# Mutating a minibinder against a bacterial NAD(P)H dehydrogenase

Target, bacterial NAD(P)H dehydrogenase: MSILIVLSHPKPGSFNHAIAEALRDTLQAAGKSVVLRDLQAEGFDPVYSADEMLRDAVLPPQVQASIDEMMKAEGIIFVHPNYWSTPPAMLKGWLDRVLRPGVCYRFQTGPDGKGYVQSLIVATAGMVVTTANTPDDVDRHVYGDPLQNFWEKCVFGFFGIRRFQRLSFSPVIVSSPEQRSAWLDDARRTALALFV

Starting binder: SRRVEFLARAAERILERLRDAGDDDFEHAALQAYGMFKMFEFLDDGPADEEGEEERREIAEIYEDFKRRADEILAEKERRRR

A model of the two together, with the target as the first chain:
């Protein structure tokens, strides 16, 4: 069983890269197997195609590999910047292509005769780290906290993953080296608590 | 740099509109002021040489000045609108 880290940031060497690497290194030092997917560096194609709408679509190898990793993961971590109060297009496209019905979840009839979603992934814990320059209080009070709602409810909640934490590191542009170090330590502690 | 000058001008124009907004325009002006933070979201935060670090300090100053002045105008406008 492994921890899957999905990183989306357009520029190598970013603070998002530092976060993902710190999480990988800390979890590995704690004895966990970690898969780190740097979507930008790997040239992941985010575009959901018409062929993928077919019931029996044959998926491109890159998409299938991500599905296989998602299905094996005991824990899932996303690391990305705040782009327009939502995930970057690259990461959103990864979700579109990887979180497939009949693969990651299916609908079923429960004992009460009503329809329910059954999660097919085995992950029991999730973590998201977002970076931003929009102040947290603006996202919460002006925009309605869209990143928190998207990850907590639309993604992890849909899969029944109750052990979930999102960390928001903002504003990066005015952060000191000491602040960024404290943020990395916070991410390390959170990951250890969730996955070890 | 051109980026620093652009951000400083954009910040000033946004603040000017926010300050001058009447009751009918305030909500839209406020959304545009909050949206100024989006101009900072796509900046490179990776390792930089000394010139790049100086640019970041200048941008950080623009950010802090903008946030402080926007917060002040918004707080005053909210008090007057009831």
């Amino acid at each position: 069983m492994s921890i899957l880290i999905v990183l989306s940031h357009p520029k190598p060497g970013s603070f998002n890269h530092a976060i993902a690497e710190a999480l990988r290194d800390t979890l590995q030092a704690a004895g966990k197997s970690v898969v780190l997917r740097d979507l930008q560096a790997e040239g992941f194609d985010p575009v959901y195609s018409a062929d993928e709408m077919l019931r029996d679509a044959v998926l491109p190898p890159q998409v299938q590999a991500s599905i296989d990793e998602m299905m094996k993961a005991e824990g899932i971590i996303f690391v990305h910047p705040n782009y327009w109060s939502t995930p970057p297009a690259m990461l959103k496209g990864w979700l579109d292509r990887v979180l497939r019905p009949g693969v990651c979840y299916r609908f079923q009839t429960g004992p009460d005769g009503k329809g329910y979603v059954q999660s097919l992934i085995v992950a029991t814990a999730g973590m998201v780290v977002t970076t931003a320059n929009t102040p947290d209080d603006v996202d919460r009070h002006v925009y309605g906290d869209p990143l928190q709602n998207f990850w907590e409810k639309c993604v992890f909640g849909f899969f029944g993953i109750r052990r979930f934490q999102r960390l928001s590191f903002s504003p990066v542009i005015v952060s000191s080296p000491e602040q960024r170090s404290a943020w990395l330590d916070d991410a390390r502690r959170t990951a250890l608590a969730l996955f070890v | 740099s051109r980026r620093v000058e652009f951000l400083a001008r954009a910040a000033e124009r946004i603040l000017e509109r926010l300050r001058d907004a009447g009751d009918d325009d305030f909500e839209h002006a406020a959304l545009q002021a909050y949206g100024m933070f989006k101009m900072f979201e796509f900046l490179d935060d990776g390792p930089a040489d000394e010139e790049g670090e100086e640019e970041r300090r200048e941008i950080a100053e623009i950010y802090e000045d903008f946030k402080r002045r926007a917060d002040e105008i918004l707080a005053e406008k909210e008090r007057r609108r009831r």

All structures and outcomes here are computed, not measured, with each effect judged by comparing modelled interfaces.

## Helices 2 and 3 against the target's loops

Binder Glu41 lies against target Ala132 and Asn133 and hydrogen-bonds to Asn133 and Thr134, while binder Glu64 touches target Val174. What do E41N and E64L do?

Prediction: The effect is positive, and this mutant becomes the working design. Asn41 keeps the hydrogen bonds and adds the backbone of target Asn82, Leu64 stays on Val174, and binder Lys38 gains target Tyr143. An amide can both donate and accept hydrogen bonds, and leucine suits a valine neighbor, so either mutation could be responsible.

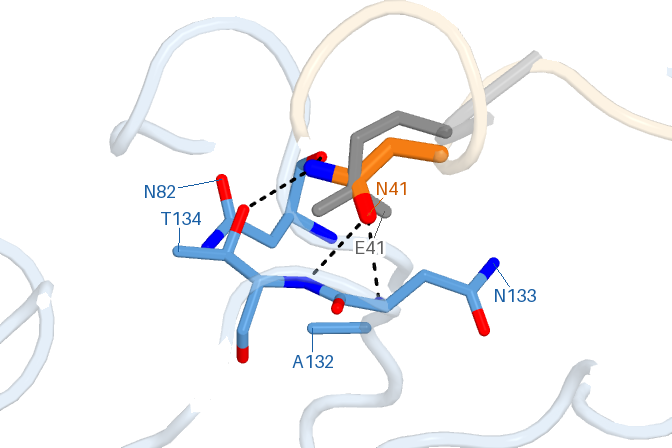
E41N beside target Asn82, Ala132, Asn133 and Thr134, with the old side chain gray, the new one orange and the target blue. The close-ups each come from a single predicted structure, whose polar contacts are dashed; the description keeps to bonds found in a majority of the models.

Binder Lys38 touches target Trp84 and Tyr143. In helix 3, Tyr63 hydrogen-bonds to the target's Asn133 backbone and meets Pro171, Ile173 and Val174, the last shared with binder Leu64. How does K38L with Y63K and L64V fare?

Prediction: It is very damaging, and no reliable placement of the binder emerges. Swapping the well-connected Tyr63 for a flexible charge is a plausible cause, though it is not tested alone.

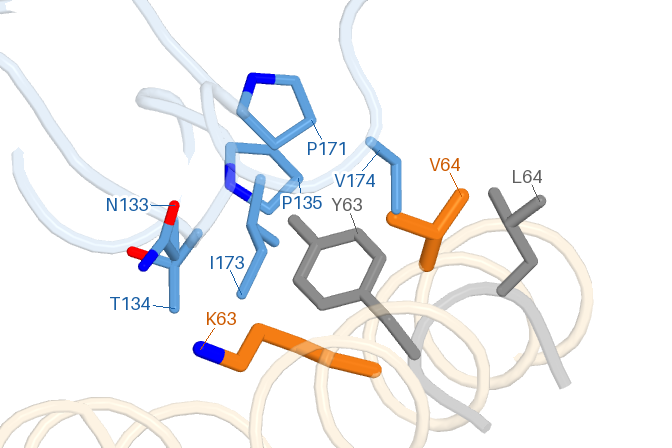
Y63K and L64V near target Asn133, Pro171, Ile173 and Val174.

In the loop after helix 2, binder Asp45 touches target Phe15 and Val172 and hydrogen-bonds to the Phe15 backbone. What if D45N is paired with K38Y, at the lysine facing target Trp84 and Tyr143?

Prediction: Modelled binding is much weaker. Tyr38 keeps both neighbors and adds a hydrogen bond to target Ser85, but Asn45 leaves Phe15, touching target Val172 and Ile173. A carboxylate may grip that backbone better than an amide does, although the bulk of Tyr38 could also matter.

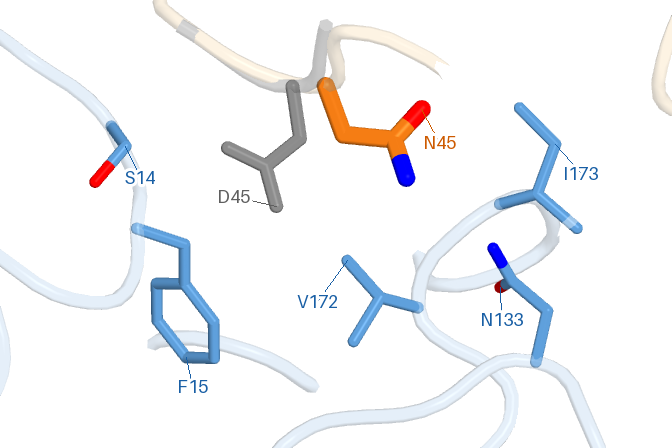
D45N with target Phe15, Val172 and Ile173.

## The middle of helix 2

Binder Phe42 rests against target Tyr83 and Trp84. What does F42A do?

Prediction: The mutation is harmful. Ala42 makes no consistent target contact, and binder Asn41 loses its hydrogen bonds to target Thr134 while picking up Tyr83. Alanine is probably too short to reach the aromatic pair, which may unsettle the neighboring residues.

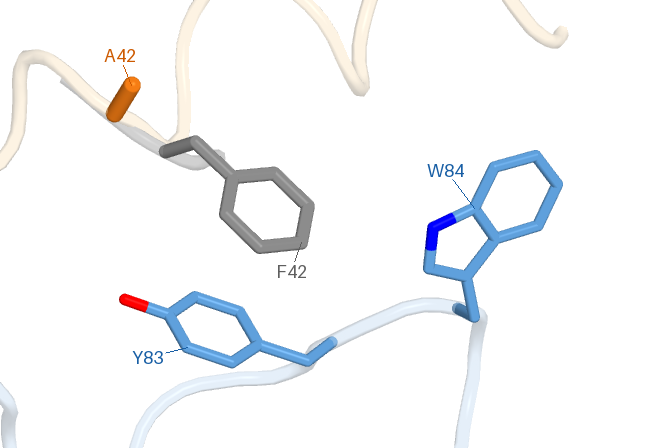
F42A opposite target Tyr83 and Trp84.

Binder Gly35 only grazes target Tyr143, Phe37 covers target Thr134 and Pro135, and Asn41 hydrogen-bonds to target Asn82, Asn133 and Thr134. What follows from G35Q, F37Q and N41L?

Prediction: The effect is strongly negative, leaving the binder's position uncertain. A leucine side chain cannot make the hydrogen bonds of Asn41, and glutamine lacks the flat face of Phe37. Either loss could contribute, as could the added bulk at 35.

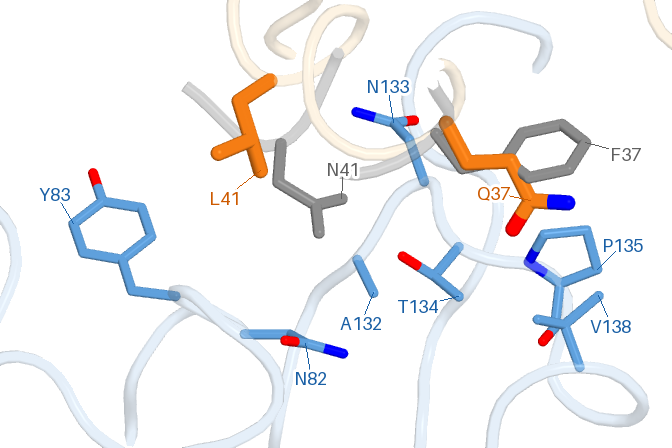
N41L and F37Q, laid onto the working design's pose, near target Asn82, Asn133, Thr134 and Pro135.

Binder Tyr34 sits on target Val138 and Val142, one turn from Lys38 and its target partners Trp84 and Tyr143. What is the effect of Y34H plus K38G?

Prediction: The pair is tolerated, with about no change, and is not kept. His34 reaches both valines, while Gly38 merely brushes target Thr134. A smaller ring seems adequate at 34, and the lysine's contacts appear dispensable, unless the mutations offset each other.

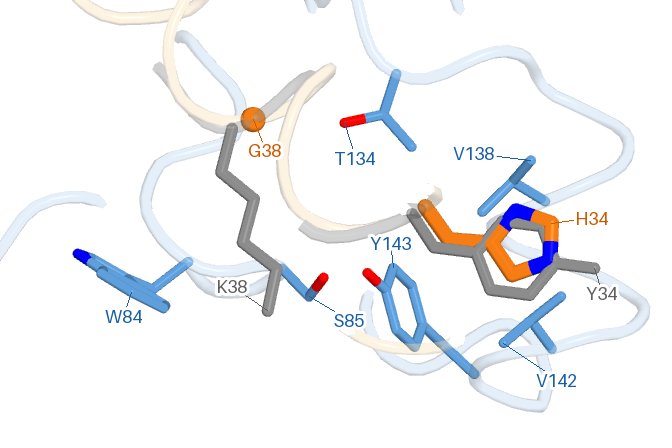
Y34H and K38G among target Trp84, Val138, Val142 and Tyr143.

## Helix 2 and the loop that follows it

Binder Gly46, in the loop, makes only faint contact with target Gly13 and Ser14. Does G46S matter?

Prediction: Computed affinity is essentially unchanged, and the working design stays as it is. Ser46 settles against Gly13, a small contact that apparently adds little.

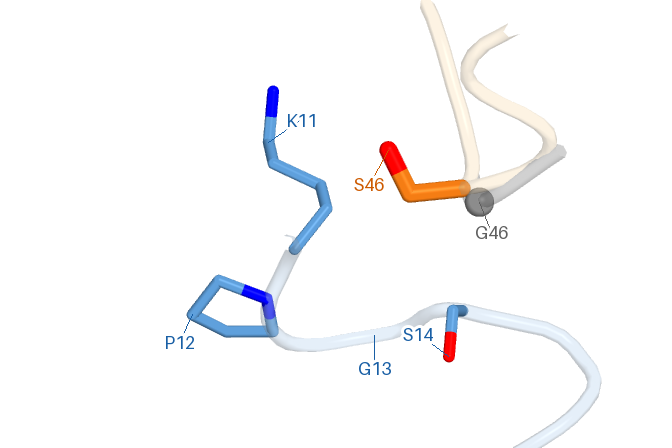
G46S beside target Gly13 and Ser14.

The ring of binder Phe37 lies over target Thr134 and Pro135. What does F37Y do?

Prediction: The mutation is helpful and joins the working design. Tyr37 keeps the same partners, while binder Lys38 loses target Tyr143. The contacts do not explain the gain, though the hydroxyl may suit a partly exposed site while the ring stays against the proline.

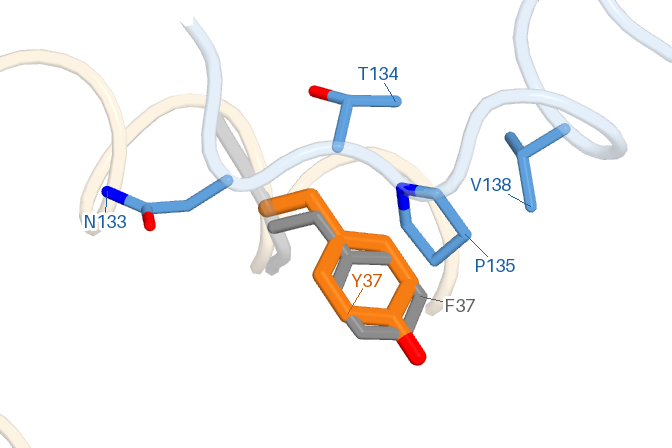
F37Y over target Thr134 and Pro135.

Binder Lys38 now touches target Trp84 and hydrogen-bonds to Ser85, Phe42 meets target Tyr83 and Trp84, and Gly46 skims the target from Gly13 to Phe15. How do K38H, F42K and G46S fare together?

Prediction: The combination is advantageous, and all three are carried forward. His38 touches Trp84 and Tyr143, Lys42 retains Tyr83, and Ser46 meets Gly13. Histidine may fit well between the aromatics, and lysine, unlike alanine, is long enough to reach Tyr83. Since G46S was neutral earlier, the other two are likelier sources of the gain, but neither is isolated.

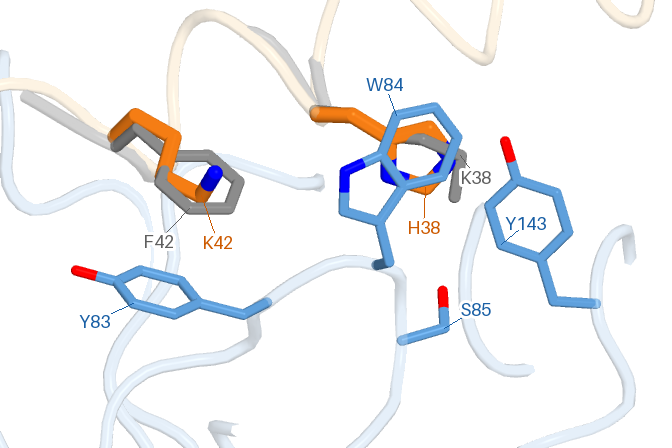
K38H and F42K near target Tyr83, Trp84, Ser85 and Tyr143.

Binder Tyr37 covers target Thr134 and Pro135, Asn41 hydrogen-bonds to target Asn82, Asn133 and Thr134, and Leu64 touches target Val174. What happens when Y37F, N41E and L64E restore the starting residues?

Prediction: Expected binding is far weaker. Phe37 and Glu64 keep the same neighbors, and Glu41 still bonds to Asn133 and Thr134 but not to the Asn82 backbone. That missing bond, and a charge beside the nonpolar Val174, may both be costly. The result agrees with the earlier gains without ranking them.

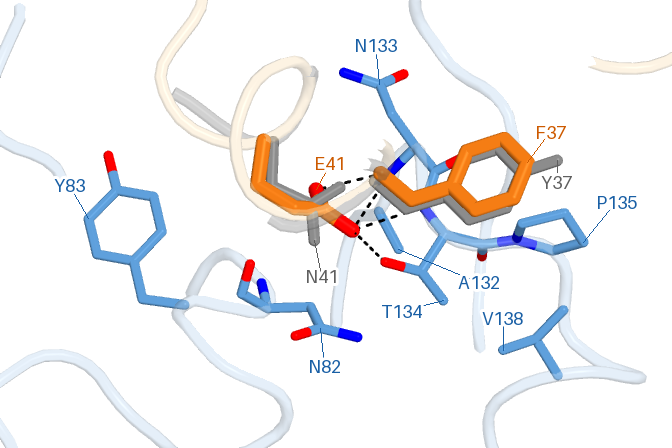
N41E and Y37F with target Asn82, Asn133, Thr134 and Pro135.

Binder Tyr34 contacts target Val138 and Val142. Phe40 leans on target Asn133 and bonds to it through the backbone, next to Asn41 and its bonds to target Asn82, Asn133 and Thr134. What comes of Y34L, F40Y and N41L?

Prediction: The mutant is severely damaging, with no trustworthy model of the complex. Both mutants containing Leu41 end this way, suggesting that this site needs a polar side chain, though both carry other mutations.

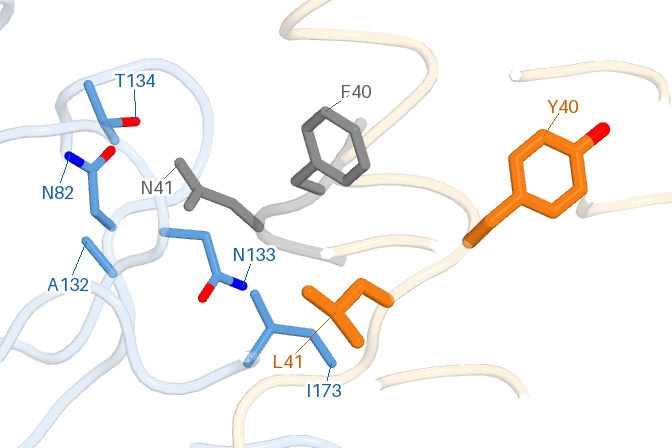
N41L and F40Y, superimposed on the working design's pose, beside target Asn82, Asn133 and Thr134.

Binder Asp44 forms a salt bridge with target Lys11, and Ser46 touches target Gly13. What do D44Y and S46V do?

Prediction: Modelled affinity is lower. Tyr44 meets target Ile173 instead, and Val46 meets target Arg180. Binder Asp45 loses its bond to target Phe15 and its contact with Val172, and binder Leu43 leaves Ile173, although binder Arg56 gains a bond to that residue's backbone. The loop appears displaced, perhaps because the salt bridge is gone or valine fits poorly.

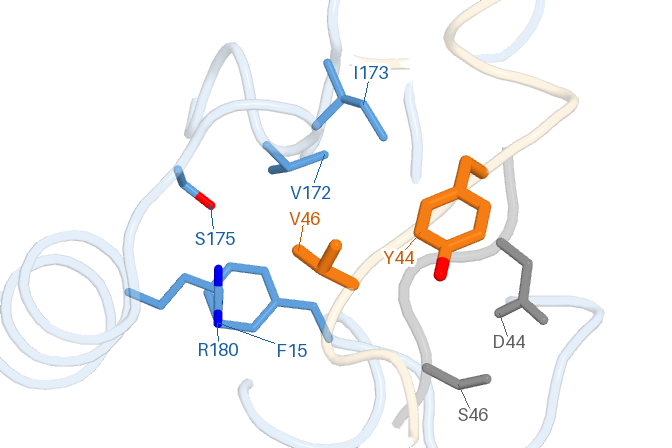
S46V and D44Y, with the old binder laid onto the new pose, near target Phe15, Val172, Ile173 and Arg180.

## Aromatic contacts and their neighbors

Binder Tyr34 lies on target Val138 and Val142, and Tyr37 on target Thr134 and Pro135. What is the result of Y34R with Y37M?

Prediction: The effect is strongly negative. Met37 keeps both partners, but Arg34 holds only Val138. Farther away, binder Ser46 and Pro47 leave target Gly13, and Ser46 replaces Asp45 in bonding to the target's Phe15 backbone. Flexible chains may seat the helix less well than rings, and arginine is a poor chemical match for valines.

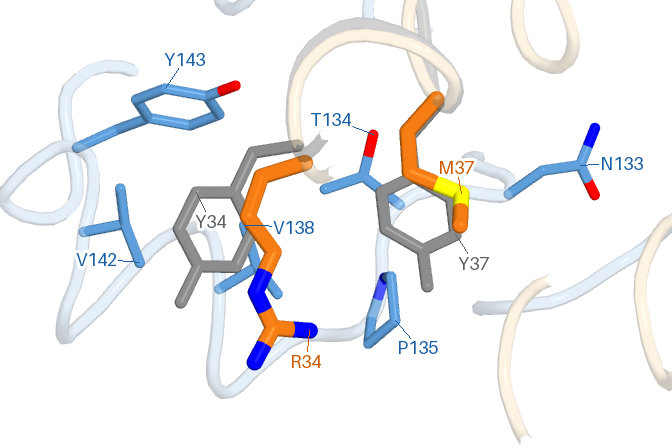
Y37M and Y34R facing target Thr134, Pro135, Val138 and Val142.

Binder Phe40 rests on target Asn133, Lys42 touches target Tyr83, and Asp44 pairs with target Lys11. How does F40Q with K42I and D44Y fare?

Prediction: Computed binding is much weaker. Gln40 retains only the backbone bond to Asn133, Ile42 stays on Tyr83, and Tyr44 trades the salt bridge for a backbone bond to Asn133. As in the earlier D44Y mutant, binder Leu43 loses target Ile173 and Asp45 loses its Phe15 bond and Val172 contact. The repetition suggests that Asp44 positions the loop, though losing the Phe40 ring may add to the harm.

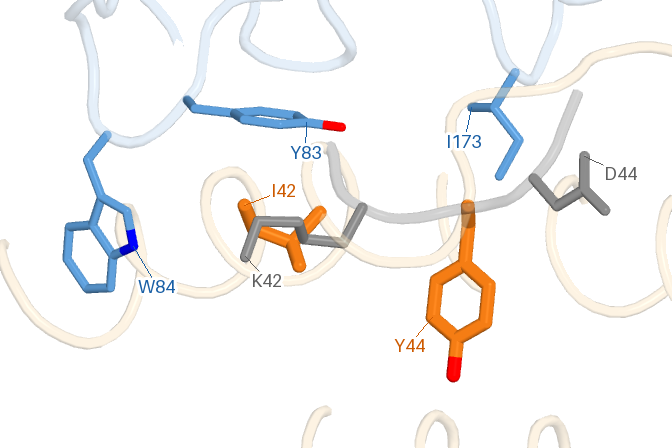
D44Y and K42I, with the old binder overlaid on the new pose, near target Tyr83, Trp84 and Ile173.

Binder Tyr37 meets target Thr134 and Pro135 from within helix 2. What does Y37P do?

Prediction: The mutation is harmful. Pro37 still touches both residues, while target Ile173 loses binder Leu43 and gains Ala60. Proline offers less surface than tyrosine and lacks the backbone NH that a helix uses, so both fit and helix shape may suffer.

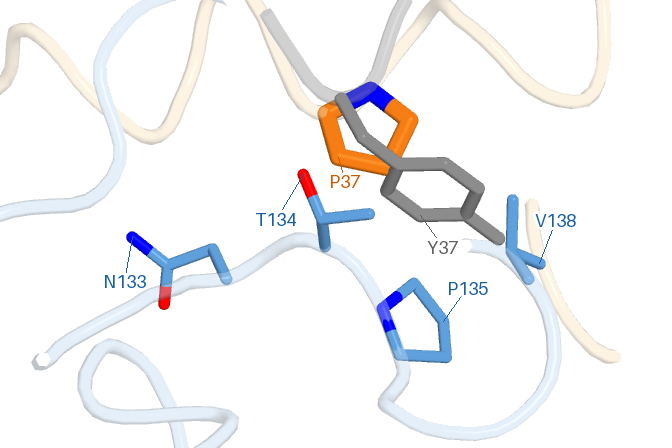
Y37P beside target Thr134 and Pro135.

Binder Tyr37 covers target Thr134 and Pro135, His38 touches target Trp84 and Tyr143, and Lys42 reaches target Tyr83. What about Y37T, H38L and K42W?

Prediction: They are highly damaging, and the binder cannot be placed with any certainty. Threonine removes the ring at 37 and favors helices poorly, while leucine or tryptophan might crowd the target's aromatics. Their contributions cannot be separated.

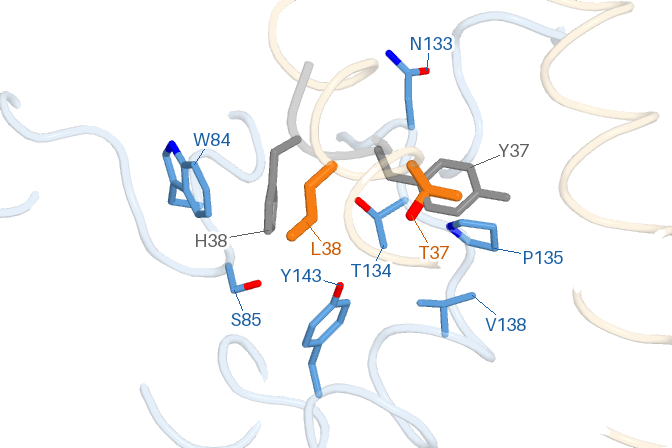
H38L and Y37T near target Trp84, Thr134, Pro135 and Tyr143.

Binder His38 contacts target Trp84 and Tyr143, while Ala60 in helix 3 scarcely reaches target Ile173 and Val174. What do H38V and A60V do?

Prediction: Expected affinity is far lower. Val38 keeps only Trp84, Val60 now presses on Ile173 and Val174, and binder Pro47 loses target Gly13. Because a mutant with Gly38 was tolerated, lost contact at 38 seems an incomplete explanation. Branched valines may instead crowd the interface or strain the helices.

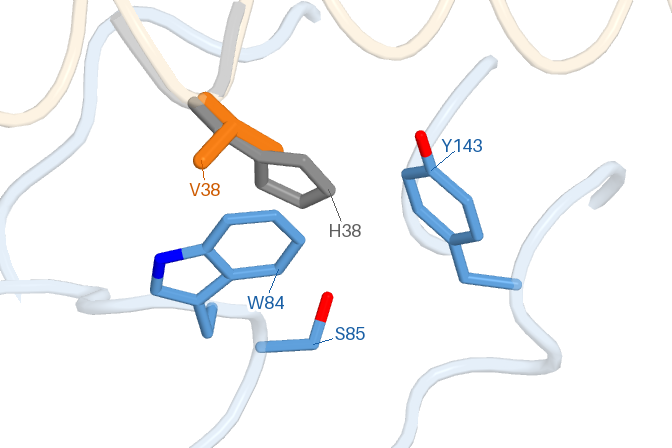
H38V with target Trp84, Ser85 and Tyr143.

## The interface as a whole

The best design overall carries F37Y, K38H, E41N, F42K, G46S and E64L. Its modelled interface is confident, and its predicted binding is much stronger than the starting binder's.

Final binder: SRRVEFLARAAERILERLRDAGDDDFEHAALQAYGMYHMFNKLDDSPADEEGEEERREIAEIYLDFKRRADEILAEKERRRR

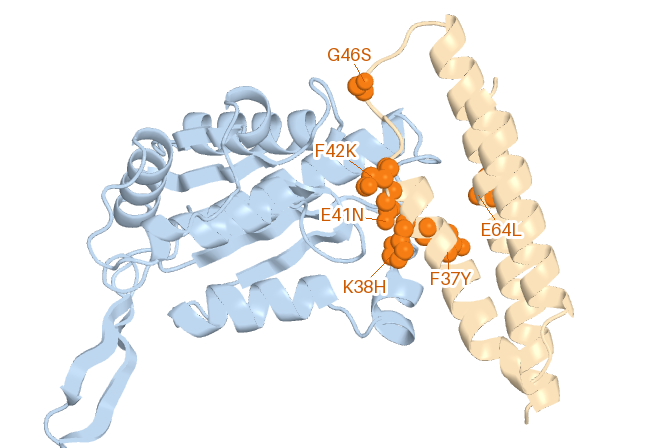
The final complex, with the target pale blue, the binder pale orange and side chains that differ from the start as orange spheres.

The predictions favor a compact polar side chain at binder position 41, with asparagine bonding to the backbone of target Asn82, Asn133 and Thr134. Around it they favor rings: tyrosine at 37 over target Pro135, tyrosine or perhaps histidine at 34 on target Val138 and Val142, and phenylalanine at 40 against target Asn133. For the target's Tyr83, Trp84 and Tyr143, the best pairing tried is histidine at 38 with a long side chain, lysine, at 42.

In the binder's loop, they favor aspartates at 44 and 45, facing target Lys11 and the Phe15 backbone, and glycine or serine at 46. The target's nonpolar stretch from Pro171 to Val174 is met by binder Leu43, Ile59, Tyr63 and Leu64, of which Leu43 and Ile59 are never varied.

The clearest things to avoid are alanine at 42 and proline at 37, each predicted to be harmful alone. On the weaker evidence of combined mutations, the predictions also disfavor leucine at 41, other nonaromatic residues at 34 and 37, leucine, valine or tyrosine at 38, added bulk at 60, and replacing Tyr63 or either of those loop aspartates.